Engineer: The target is a glutaredoxin family protein from Actinomycetota: MSAVVTLYGRPGCHLCEEALVVVQRARARVAFELVEVDIEGDDELFRRMLERIPVVTIDGRDHAELFVDEQALVSALSSAHP

The starting antibody Fv, numbered sequentially along each chain, is: VH: QITLKESGPTLVKPTQTLTLTCTVSGFSSSRSLLHWIRQPPGKALEWLGVIAGRGATFYNAAFMSRLTITKDNSKNQVVLTMNNMDPVDTATYYCARDRKDRLNFDYWGQGTLVTVSS VL: DIQMTQSPSSLSASVGDRVTITCKASQDISDYLAWYQQKPGKAPKLLIYDATSRYTGVPDRFSGSGYGTDFTFTISSLQPEDIATYFCQQSYLFPLTFGQGTKLEIK

Backbone model:
């Protein structure tokens, strides 16, 4: 059973694009399901997330926003399933 | 008129802590990413770190053990603190504004040369 | 870390010449590449962003091209005020990194 990592972002968000690269690099090191969510697809989500993106959650819990650190993500995922 | 200005000491002794202040005008520091970047004499620029408008930070791993970036939006100021200075840290230090969160820099301060020597 | 390598390190040219500078990234950085001009004793100025886009107020003699790992900066007709060091910067991944620069002089 793999963890689910969700990346919230929108088209044209450079920090979101950088975050995706980092998350994919982490995925090469630790197995997890990646779900990408475009916040423009839901008005309530857009209002809640616009000033926070990129947001990364692990199994629905907030992990990071704006700046995503590869090693921190790998460590959090490794700790979740020793 | 958008301006950034670095201020602080120009001479620091080895092992001392450097504190530099960037004062900005003509834009809201609460809505902008601000970066610290340094340039050793005759060498390439080195990116040190970034602070977001609401205070989140990210540091270059090469410096993160001794680097802190903080801000006071009410004063339009961002502060660089670097511990345990060494002569190799001699450089011109710049603060710079991120262009539209694209991680490139449309406005720079004039820079301040910090010399680290006995 | 992504290493940015520029060529040449220095360049001497005449007014009116076409000047070309290259920048190579150690890995694919898409078009996340900027070019700066820095005159002695001054802060850098942004010339090109997103590899090819000219920043506001930058003369059209300055241009950029490239994608992936190989990037080119061109001054189509060198002017006396273009004496400076030019360098690239990648914005693909942290830490943000810069080329070592190309010093441009007038013959």
């Amino acid at each position: 059973m793999s963890a689910v990592v969700t990346l919230y972002g929108r088209p044209g968000c450079h920090l979101c694009e950088e975050a995706l690269v980092v998350v994919q690099r982490a995925r090469a090191r630790v197995a997890f399901e990646l779900v990408e969510v475009d916040i423009e697809g839901d008005d309530e989500l857009f209002r809640r997330m616009l000033e926070r993106i990129p947001v990364v959650t692990i199994d629905g819990r907030d992990h990071a926003e704006l700046f995503v650190d590869e090693q921190a993500l790998v460590s959090a995922l490794s700790s979740a399933h020793p | 008129q958008i301006t950034l200005k670095e201020s602080g000491p120009t001479l620091v002794k080895p092992t001392q802590t450097l504190t530099l202040t960037c004062t900005v005008s003509g834009f809201s520091s609460s809505r902008s990413l601000l970066h610290w970047i340094r340039q050793p004499p005759g060498k390439a620029l080195e990116w040190l770190g970034v602070i977001a408008g609401r205070g989140a930070t990210f540091y270059n791993a090469a410096f993160m053990s001794r680097l802190t970036i903080t801000k006071d939006n009410s004063k339009n100021q961002v502060v660089l603190t670097m511990n345990n200075m060494d002569p190799v840290d001699t450089a011109t230090y710049y603060c710079a504004r991120d262009r539209k969160d694209r991680l490139n820099f449309d406005y720079w301060g004039q820079g301040t040369l910090v010399t680290v020597s006995s | 870390d992504i290493q940015m390598t520029q060529s040449p390190s220095s360049l001497s040219a005449s007014v009116g010449d076409r000047v070309t500078i290259t920048c190579k990234a150690s890995q694919d950085i898409s078009d996340y590449l900027a070019w700066y001009q820095q005159k002695p004793g001054k802060a850098p100025k942004l010339l090109i962003y997103d590899a090819t886009s000219r920043y506001t107020g930058v003369p059209d003699r300055f241009s950029g091209s490239g994608y992936g790992t190989d990037f080119t900066f061109t001054i189509s007709s060198l002017q006396p005020e273009d004496i400076a060091t030019y360098f690239c910067q990648q914005s693909y991944l942290f830490p943000l990194t810069f080329g070592q620069g190309t010093k441009l002089e007038i013959k």

Analyst: All structures and effects here come from comparing computed predictions, not from measurements.

Engineer: What does heavy-chain R102K/L103P do?

Analyst: Arg102 hydrogen-bonds to the backbone of target Gly12 and touches His14, while Leu103 rests on target His14 and Leu15. The pair brings a large predicted loss, with no reliable pose. Proline may distort CDR-H3, though its effect cannot be separated from the lysine's.

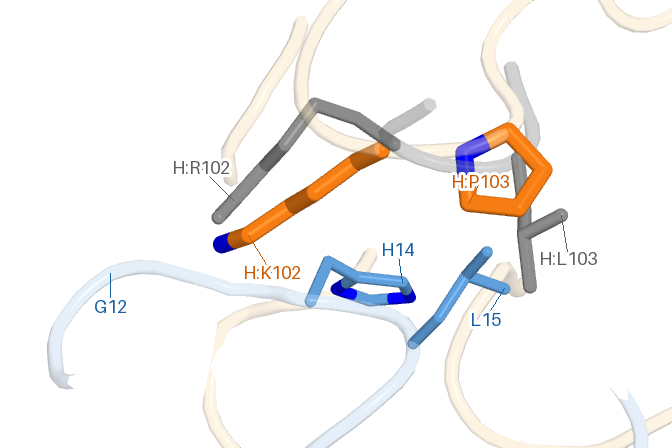
Heavy-chain R102K/L103P is overlaid on the baseline pose, with old side chains gray, new ones orange, and target Gly12, His14 and Leu15 blue. These views use one predicted model apiece and draw its polar contacts as dashes; the discussion ignores those that don't recur across predictions.

Engineer: And heavy-chain F58L, in CDR-H2?

Analyst: Phe58 lies against target Phe67 and Asp69. Predicted affinity is lower with leucine. It keeps Phe67, which heavy-chain Leu33 now also meets, but loses Asp69. A broad aromatic ring probably covers this target loop better.

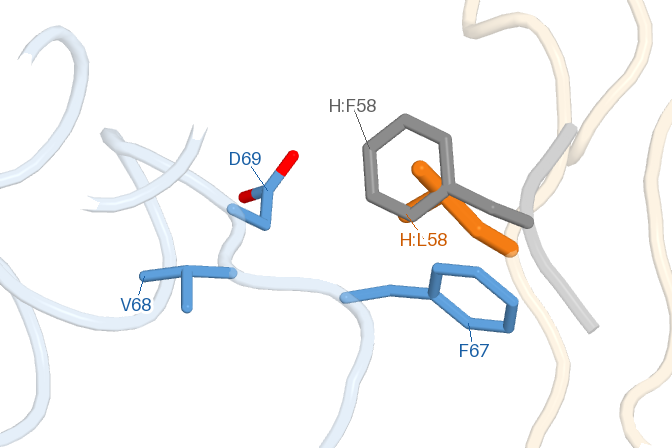
Heavy-chain F58L appears beside target Phe67, Val68 and Asp69.

Engineer: What about heavy-chain L33T/F58P/L103N with light-chain Y32N?

Analyst: Besides the Phe58 and Leu103 contacts, this involves Leu33, which grazes target Leu15 and Phe67, and Tyr32, which touches target His14 and hydrogen-bonds to Glu17. The modelled interaction gets much weaker, and the binder's placement is uncertain. Removing so much hydrophobic surface is a plausible cause, but no substitution can be singled out.

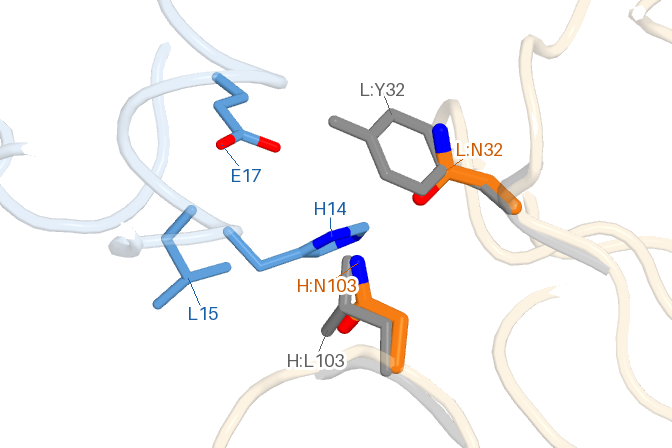
Heavy-chain L103N and light-chain Y32N are overlaid on the baseline pose near target His14, Leu15 and Glu17.

Engineer: How does heavy-chain V50P/D101G fare?

Analyst: Val50 sits against target Phe67, and Asp101 brushes target His14 and Leu15. The candidate is computed to be strongly unfavorable. No dependable pose emerges; proline might disturb the strand leading into CDR-H2, and glycine might loosen CDR-H3.

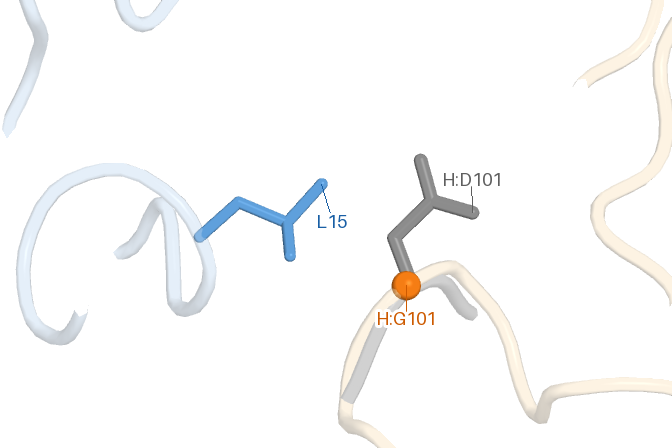
Heavy-chain D101G is overlaid on the baseline pose beside target Leu15.

Engineer: What happens with heavy-chain K100R?

Analyst: Lys100, in CDR-H3, has no lasting contact with the target. Predicted affinity is essentially unchanged, so the starting design remains the baseline. Arginine keeps the positive charge and likewise finds no partner.

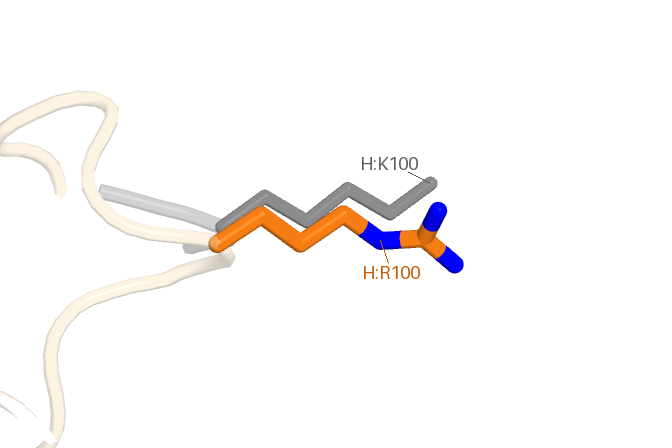
Heavy-chain K100R is shown with no target residue close enough to draw.

Engineer: And heavy-chain S30P with light-chain Y32R?

Analyst: Ser30, in CDR-H1, makes no consistent contact, while Tyr32, in CDR-L1, engages target His14 and Glu17. This is a predicted gain, and both substitutions enter the baseline. Arg32 forms a salt bridge with target Glu17 and lies against His14, hydrogen-bonding to it. Pro30 only grazes target Glu51.

Elsewhere, heavy-chain Arg31 gains target Ile53 and heavy-chain Leu33 gains Phe67, while the bond to target Gly12 and some His14 contacts disappear. A positive charge facing this acidic helix is an appealing explanation, but proline may also help by shaping its loop.

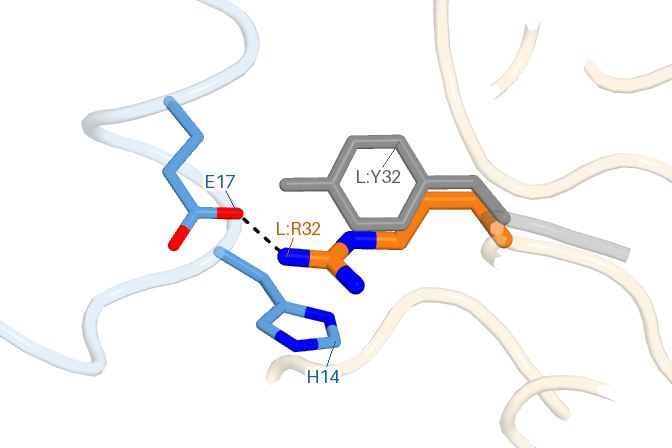
Light-chain Y32R appears with target His14 and Glu17.

Engineer: What comes of heavy-chain T57M/F58I?

Analyst: Thr57 skims target Phe67, and Phe58 covers target Phe67 and Asp69. Predicted affinity is much lower. The binder sits differently, with Ile58 on target Phe46, Arg47 and Leu50, and Met57 just reaching Phe46. Losing the ring may weaken the preference for the original site.

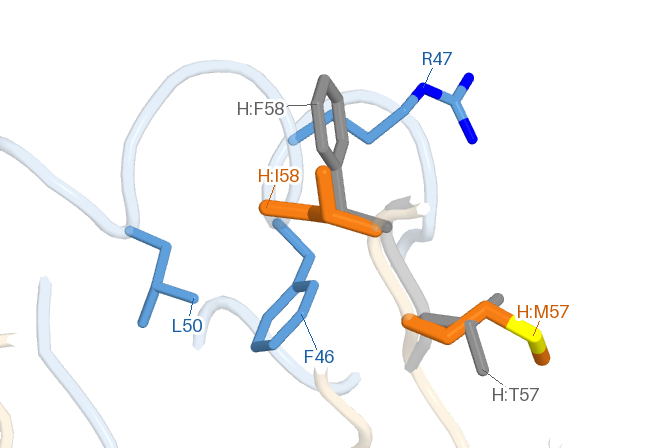
Heavy-chain T57M/F58I is shown near target Phe46, Arg47 and Leu50, with the baseline binder overlaid on the candidate's pose.

Engineer: How about heavy-chain R31F with light-chain F94Y?

Analyst: Arg31 touches target Glu51 and Ile53 and bonds to the latter's backbone. Phe94, in CDR-L3, nestles against target Leu15, Glu18 and Phe67, with its backbone hydrogen-bonded to Glu18. The predicted loss is large, and there is no trustworthy pose. Tyrosine's hydroxyl may fit poorly among those hydrophobic side chains, or the missing arginine bond may matter.

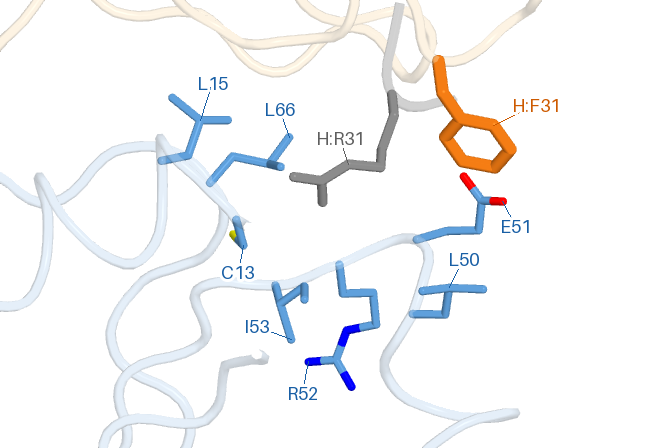
Heavy-chain R31F is overlaid on the baseline pose amid target residues including Glu51, Arg52 and Ile53.

Engineer: What does heavy-chain S29D/R31G/A52G/K100R give?

Analyst: Arg31 has those same contacts, Ala52 touches target Phe67, and neither Ser29 nor Lys100 holds the target. The modelled interaction gets stronger, making this the baseline. Arg100 now hydrogen-bonds to the backbone of target Leu50. Asp29 and Gly31 have no stable contacts, and Gly52 skims target Leu66 and Phe67.

Heavy-chain Arg54 also reaches target Arg52 and Glu65, and heavy-chain Asp101 pairs backbones with target His14, which heavy-chain Arg102 leaves. K100R alone was neutral earlier, so context seems important: perhaps removing Arg31 makes room for Arg100.

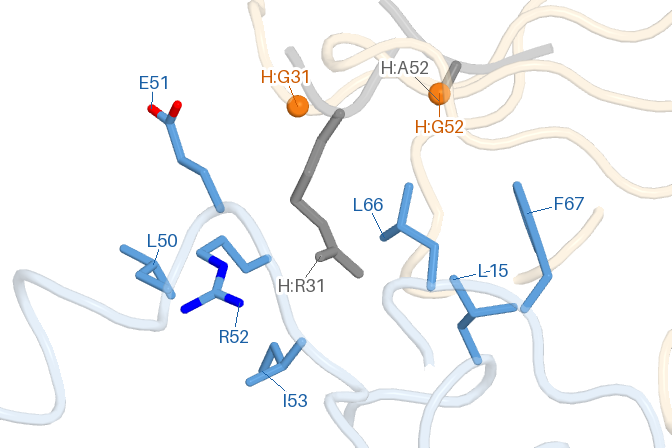
Heavy-chain R31G/A52G appears with target residues including Glu51, Ile53, Leu66 and Phe67.

Engineer: And heavy-chain R100H/D101N with light-chain R32I/F94K?

Analyst: Arg100 bonds to target Leu50 and Asp101 to target His14. Arg32 holds target His14 and Glu17, and Phe94 spans target Leu15, Glu18 and Phe67. Replacing them is computed to be highly unfavorable, leaving the pose unresolved. Likely costs include the lost salt bridge and a charge placed against hydrophobic surface.

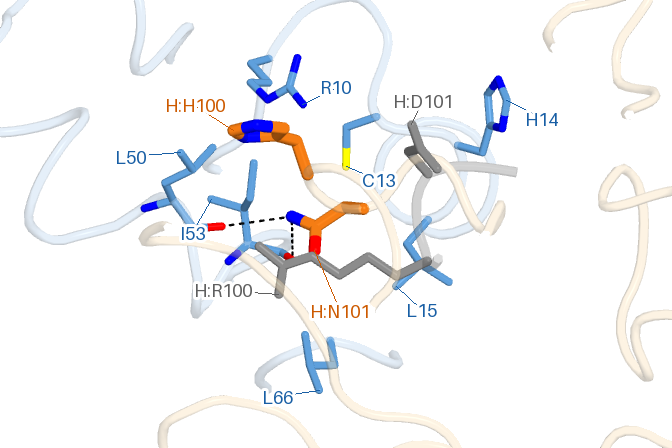
Heavy-chain R100H/D101N appears with target residues including His14, Leu15 and Leu50.

Engineer: What about heavy-chain R100K with light-chain D50Q/Y92N/F94N?

Analyst: Arg100 and Phe94 start as just described, while Asp50 brushes target His14 and Tyr92 brushes target Glu18 and Val21. Predicted affinity is far lower. No convincing complex results, so the cause is uncertain, but small, polar asparagine seems a poor replacement for the Phe94 ring.

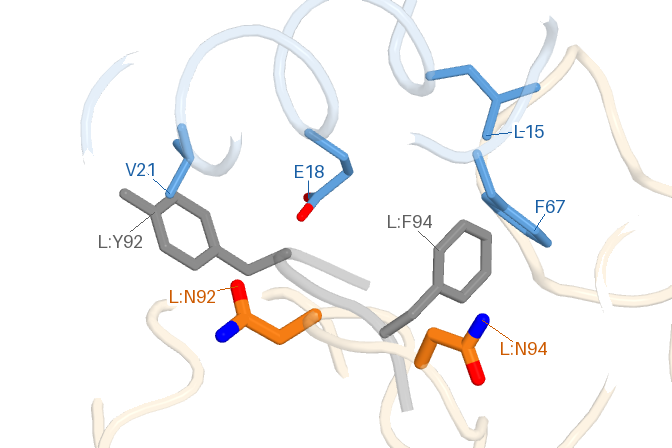
Light-chain Y92N/F94N appears with target Leu15, Glu18, Val21 and Phe67.

Engineer: What is the effect of light-chain D31S?

Analyst: Asp31, in CDR-L1, makes no regular contact with the target. The substitution produces a large predicted loss. The pose changes, yet serine has no partner either, so direct contacts do not explain it. Aspartate might help position neighboring Arg32.

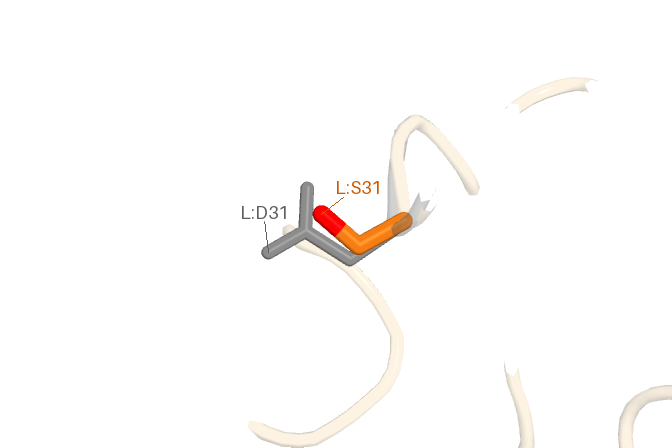
Light-chain D31S is shown with the baseline binder overlaid on the candidate's pose and no target residue nearby.

Engineer: How does heavy-chain A56S with light-chain R32Y do?

Analyst: Ala56 rests on target Phe67, and Arg32 bonds to target His14 and Glu17. The modelled interaction becomes much weaker. Ser56 keeps Phe67 and adds a hydrogen bond to the backbone of target Glu65. Tyr32 merely touches the arginine's former partners, and light-chain Phe94 loses its bond to target Glu18. The new hydrogen bond probably cannot repay those losses.

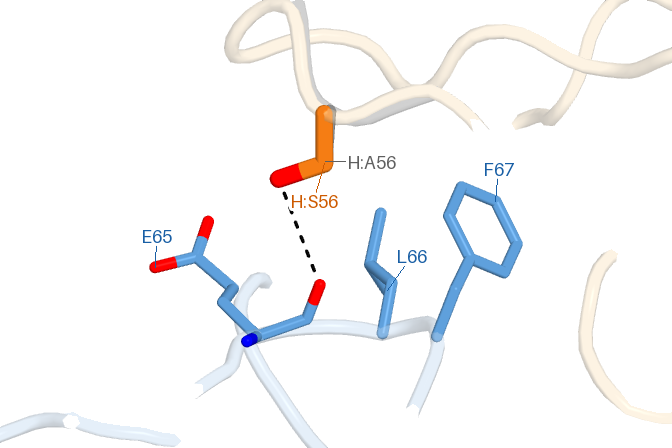
Heavy-chain A56S appears beside target Glu65, Leu66 and Phe67.

Engineer: And heavy-chain F58R with light-chain R32Y?

Analyst: Phe58 covers target Phe67 and Asp69, and Arg32 again starts on target His14 and Glu17. The predicted loss is large. Arg58 keeps Phe67 and forms a salt bridge with target Glu18, but gives up Asp69. Tyr32 makes only packing contacts, and light-chain Phe94 again loses its Glu18 bond. Even with added contacts at target Leu66 and His14, the new salt bridge apparently cannot replace the ring and the old charge pair.

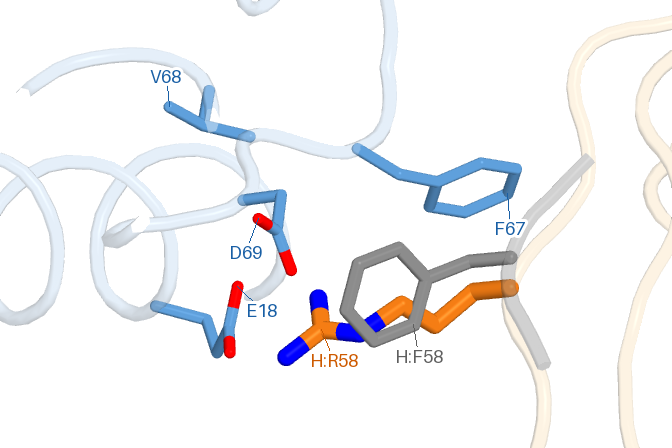
Heavy-chain F58R appears with target Glu18, Phe67, Val68 and Asp69.

Engineer: What is the effect of heavy-chain D98S?

Analyst: Asp98, in CDR-H3, has no persistent target contact. Predicted affinity is higher, and serine joins the baseline. It makes no lasting contact itself, but heavy-chain Arg100 now forms backbone-to-backbone hydrogen bonds with target His14 and Leu15 and leans on Leu15. Heavy-chain Asp101 gives up its backbone pairing with His14. The smaller, neutral residue probably lets the loop settle against the start of that helix.

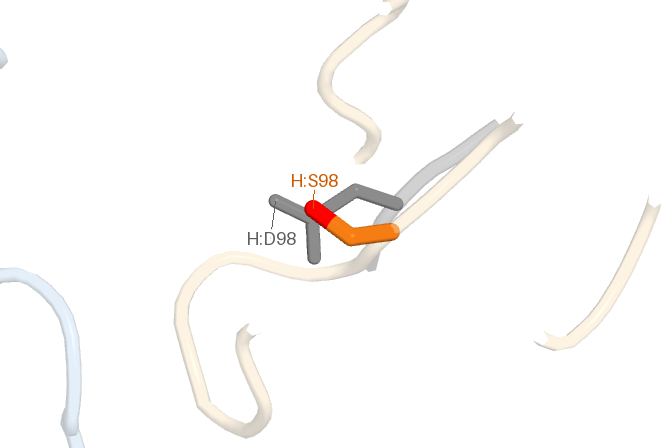
Heavy-chain D98S is shown with no target residue in drawing range.

Engineer: What about heavy-chain F58I alone?

Analyst: Phe58 still lies on target Phe67 and Asp69. Isoleucine is computed to be strongly unfavorable. It touches the same residues, so the contacts alone give no explanation. Together with the leucine result, this suggests that a flat aromatic face matters beyond simple hydrophobicity.

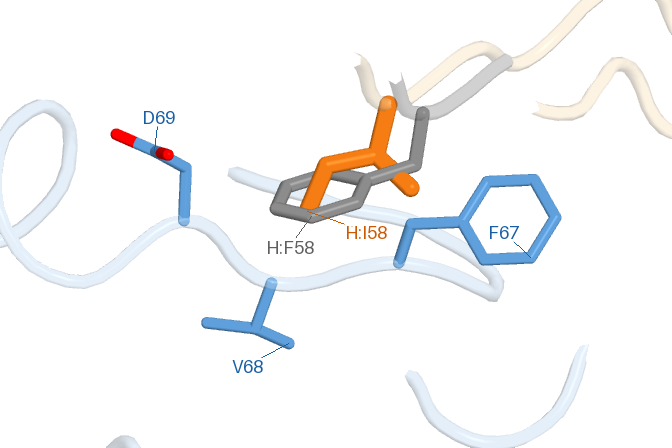
Heavy-chain F58I appears beside target Phe67, Val68 and Asp69.

Engineer: And heavy-chain T57Q/D101Q with light-chain D50R/L93F?

Analyst: Thr57 grazes target Phe67. Asp101's backbone bonds to target His14, which Asp50 brushes, and Leu93 sits on target Glu18 and Val21. Predicted affinity is much lower. Phe93 extends to target Val22 and Arg25, and Gln57 still grazes Phe67, but Gln101 only skims His14 and Arg50 has no partner. Despite gains elsewhere, heavy-chain Arg100 loses its backbone pairing with target His14 and Leu15, which may outweigh the extra packing.

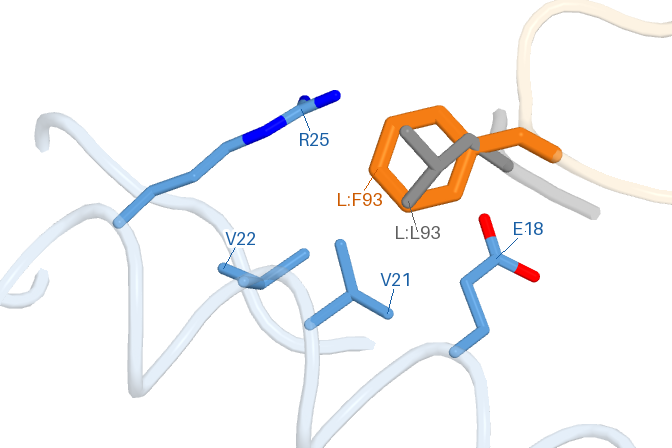
Light-chain L93F appears with target Glu18, Val21, Val22 and Arg25.

Engineer: How about heavy-chain R54Y with light-chain R32Y?

Analyst: Arg54 forms a salt bridge with target Glu65 while lying against like-charged target Arg52. Arg32 holds target His14 and Glu17. The modelled interaction gets far weaker. Tyr54 falls out of contact, while Tyr32 touches His14 and hydrogen-bonds to Glu17. Heavy-chain Arg100 trades its backbone pairing for a bond to target Glu51. Losing the salt bridges probably costs more than relieving the repulsion saves.

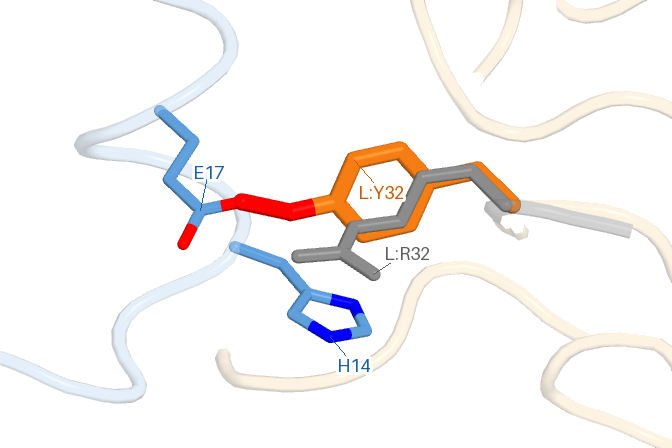
Light-chain R32Y appears with target His14 and Glu17.

Engineer: Which design comes out best overall?

Analyst: It carries heavy-chain S29D/S30P/R31G/A52G/D98S/K100R and light-chain Y32R, with a confidently modelled interface and much higher predicted affinity than the start: VH: QITLKESGPTLVKPTQTLTLTCTVSGFSDPGSLLHWIRQPPGKALEWLGVIGGRGATFYNAAFMSRLTITKDNSKNQVVLTMNNMDPVDTATYYCARSRRDRLNFDYWGQGTLVTVSS VL: DIQMTQSPSSLSASVGDRVTITCKASQDISDRLAWYQQKPGKAPKLLIYDATSRYTGVPDRFSGSGYGTDFTFTISSLQPEDIATYFCQQSYLFPLTFGQGTKLEIK

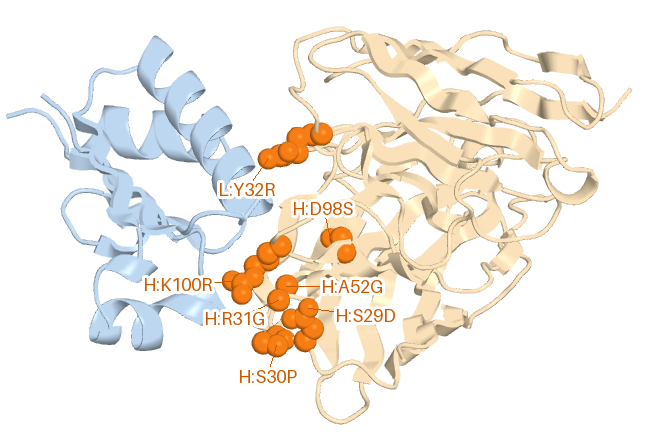
The final complex shows the target in pale blue and the binder in pale orange, with side chains that differ from the start as orange spheres.

Engineer: So what does this target want from a binder?

Analyst: The predictions favor a hydrophobic cradle for target Phe67, built from heavy-chain Leu33, Val50, Ala56 and Phe58 and light-chain Phe94. The case for an aromatic ring is clearest at heavy-chain position 58. Along the target helix, heavy-chain Leu103 covers Leu15, and light-chain Leu93 covers Glu18 and Val21.

They also favor arginines facing acidic residues, light-chain Arg32 at target Glu17 and heavy-chain Arg54 at target Glu65, though neither is varied alone. In CDR-H3 they prefer serine over aspartate at position 98, with Arg100 bonding to the target backbone at His14, Leu15, Leu50 and Ile53.

They argue against aliphatic replacements for heavy-chain Phe58 and against serine at light-chain position 31, despite its lack of contacts. From combined substitutions only, they also discourage replacing light-chain Arg32 or Phe94 and putting proline at heavy-chain positions 50, 58 or 103.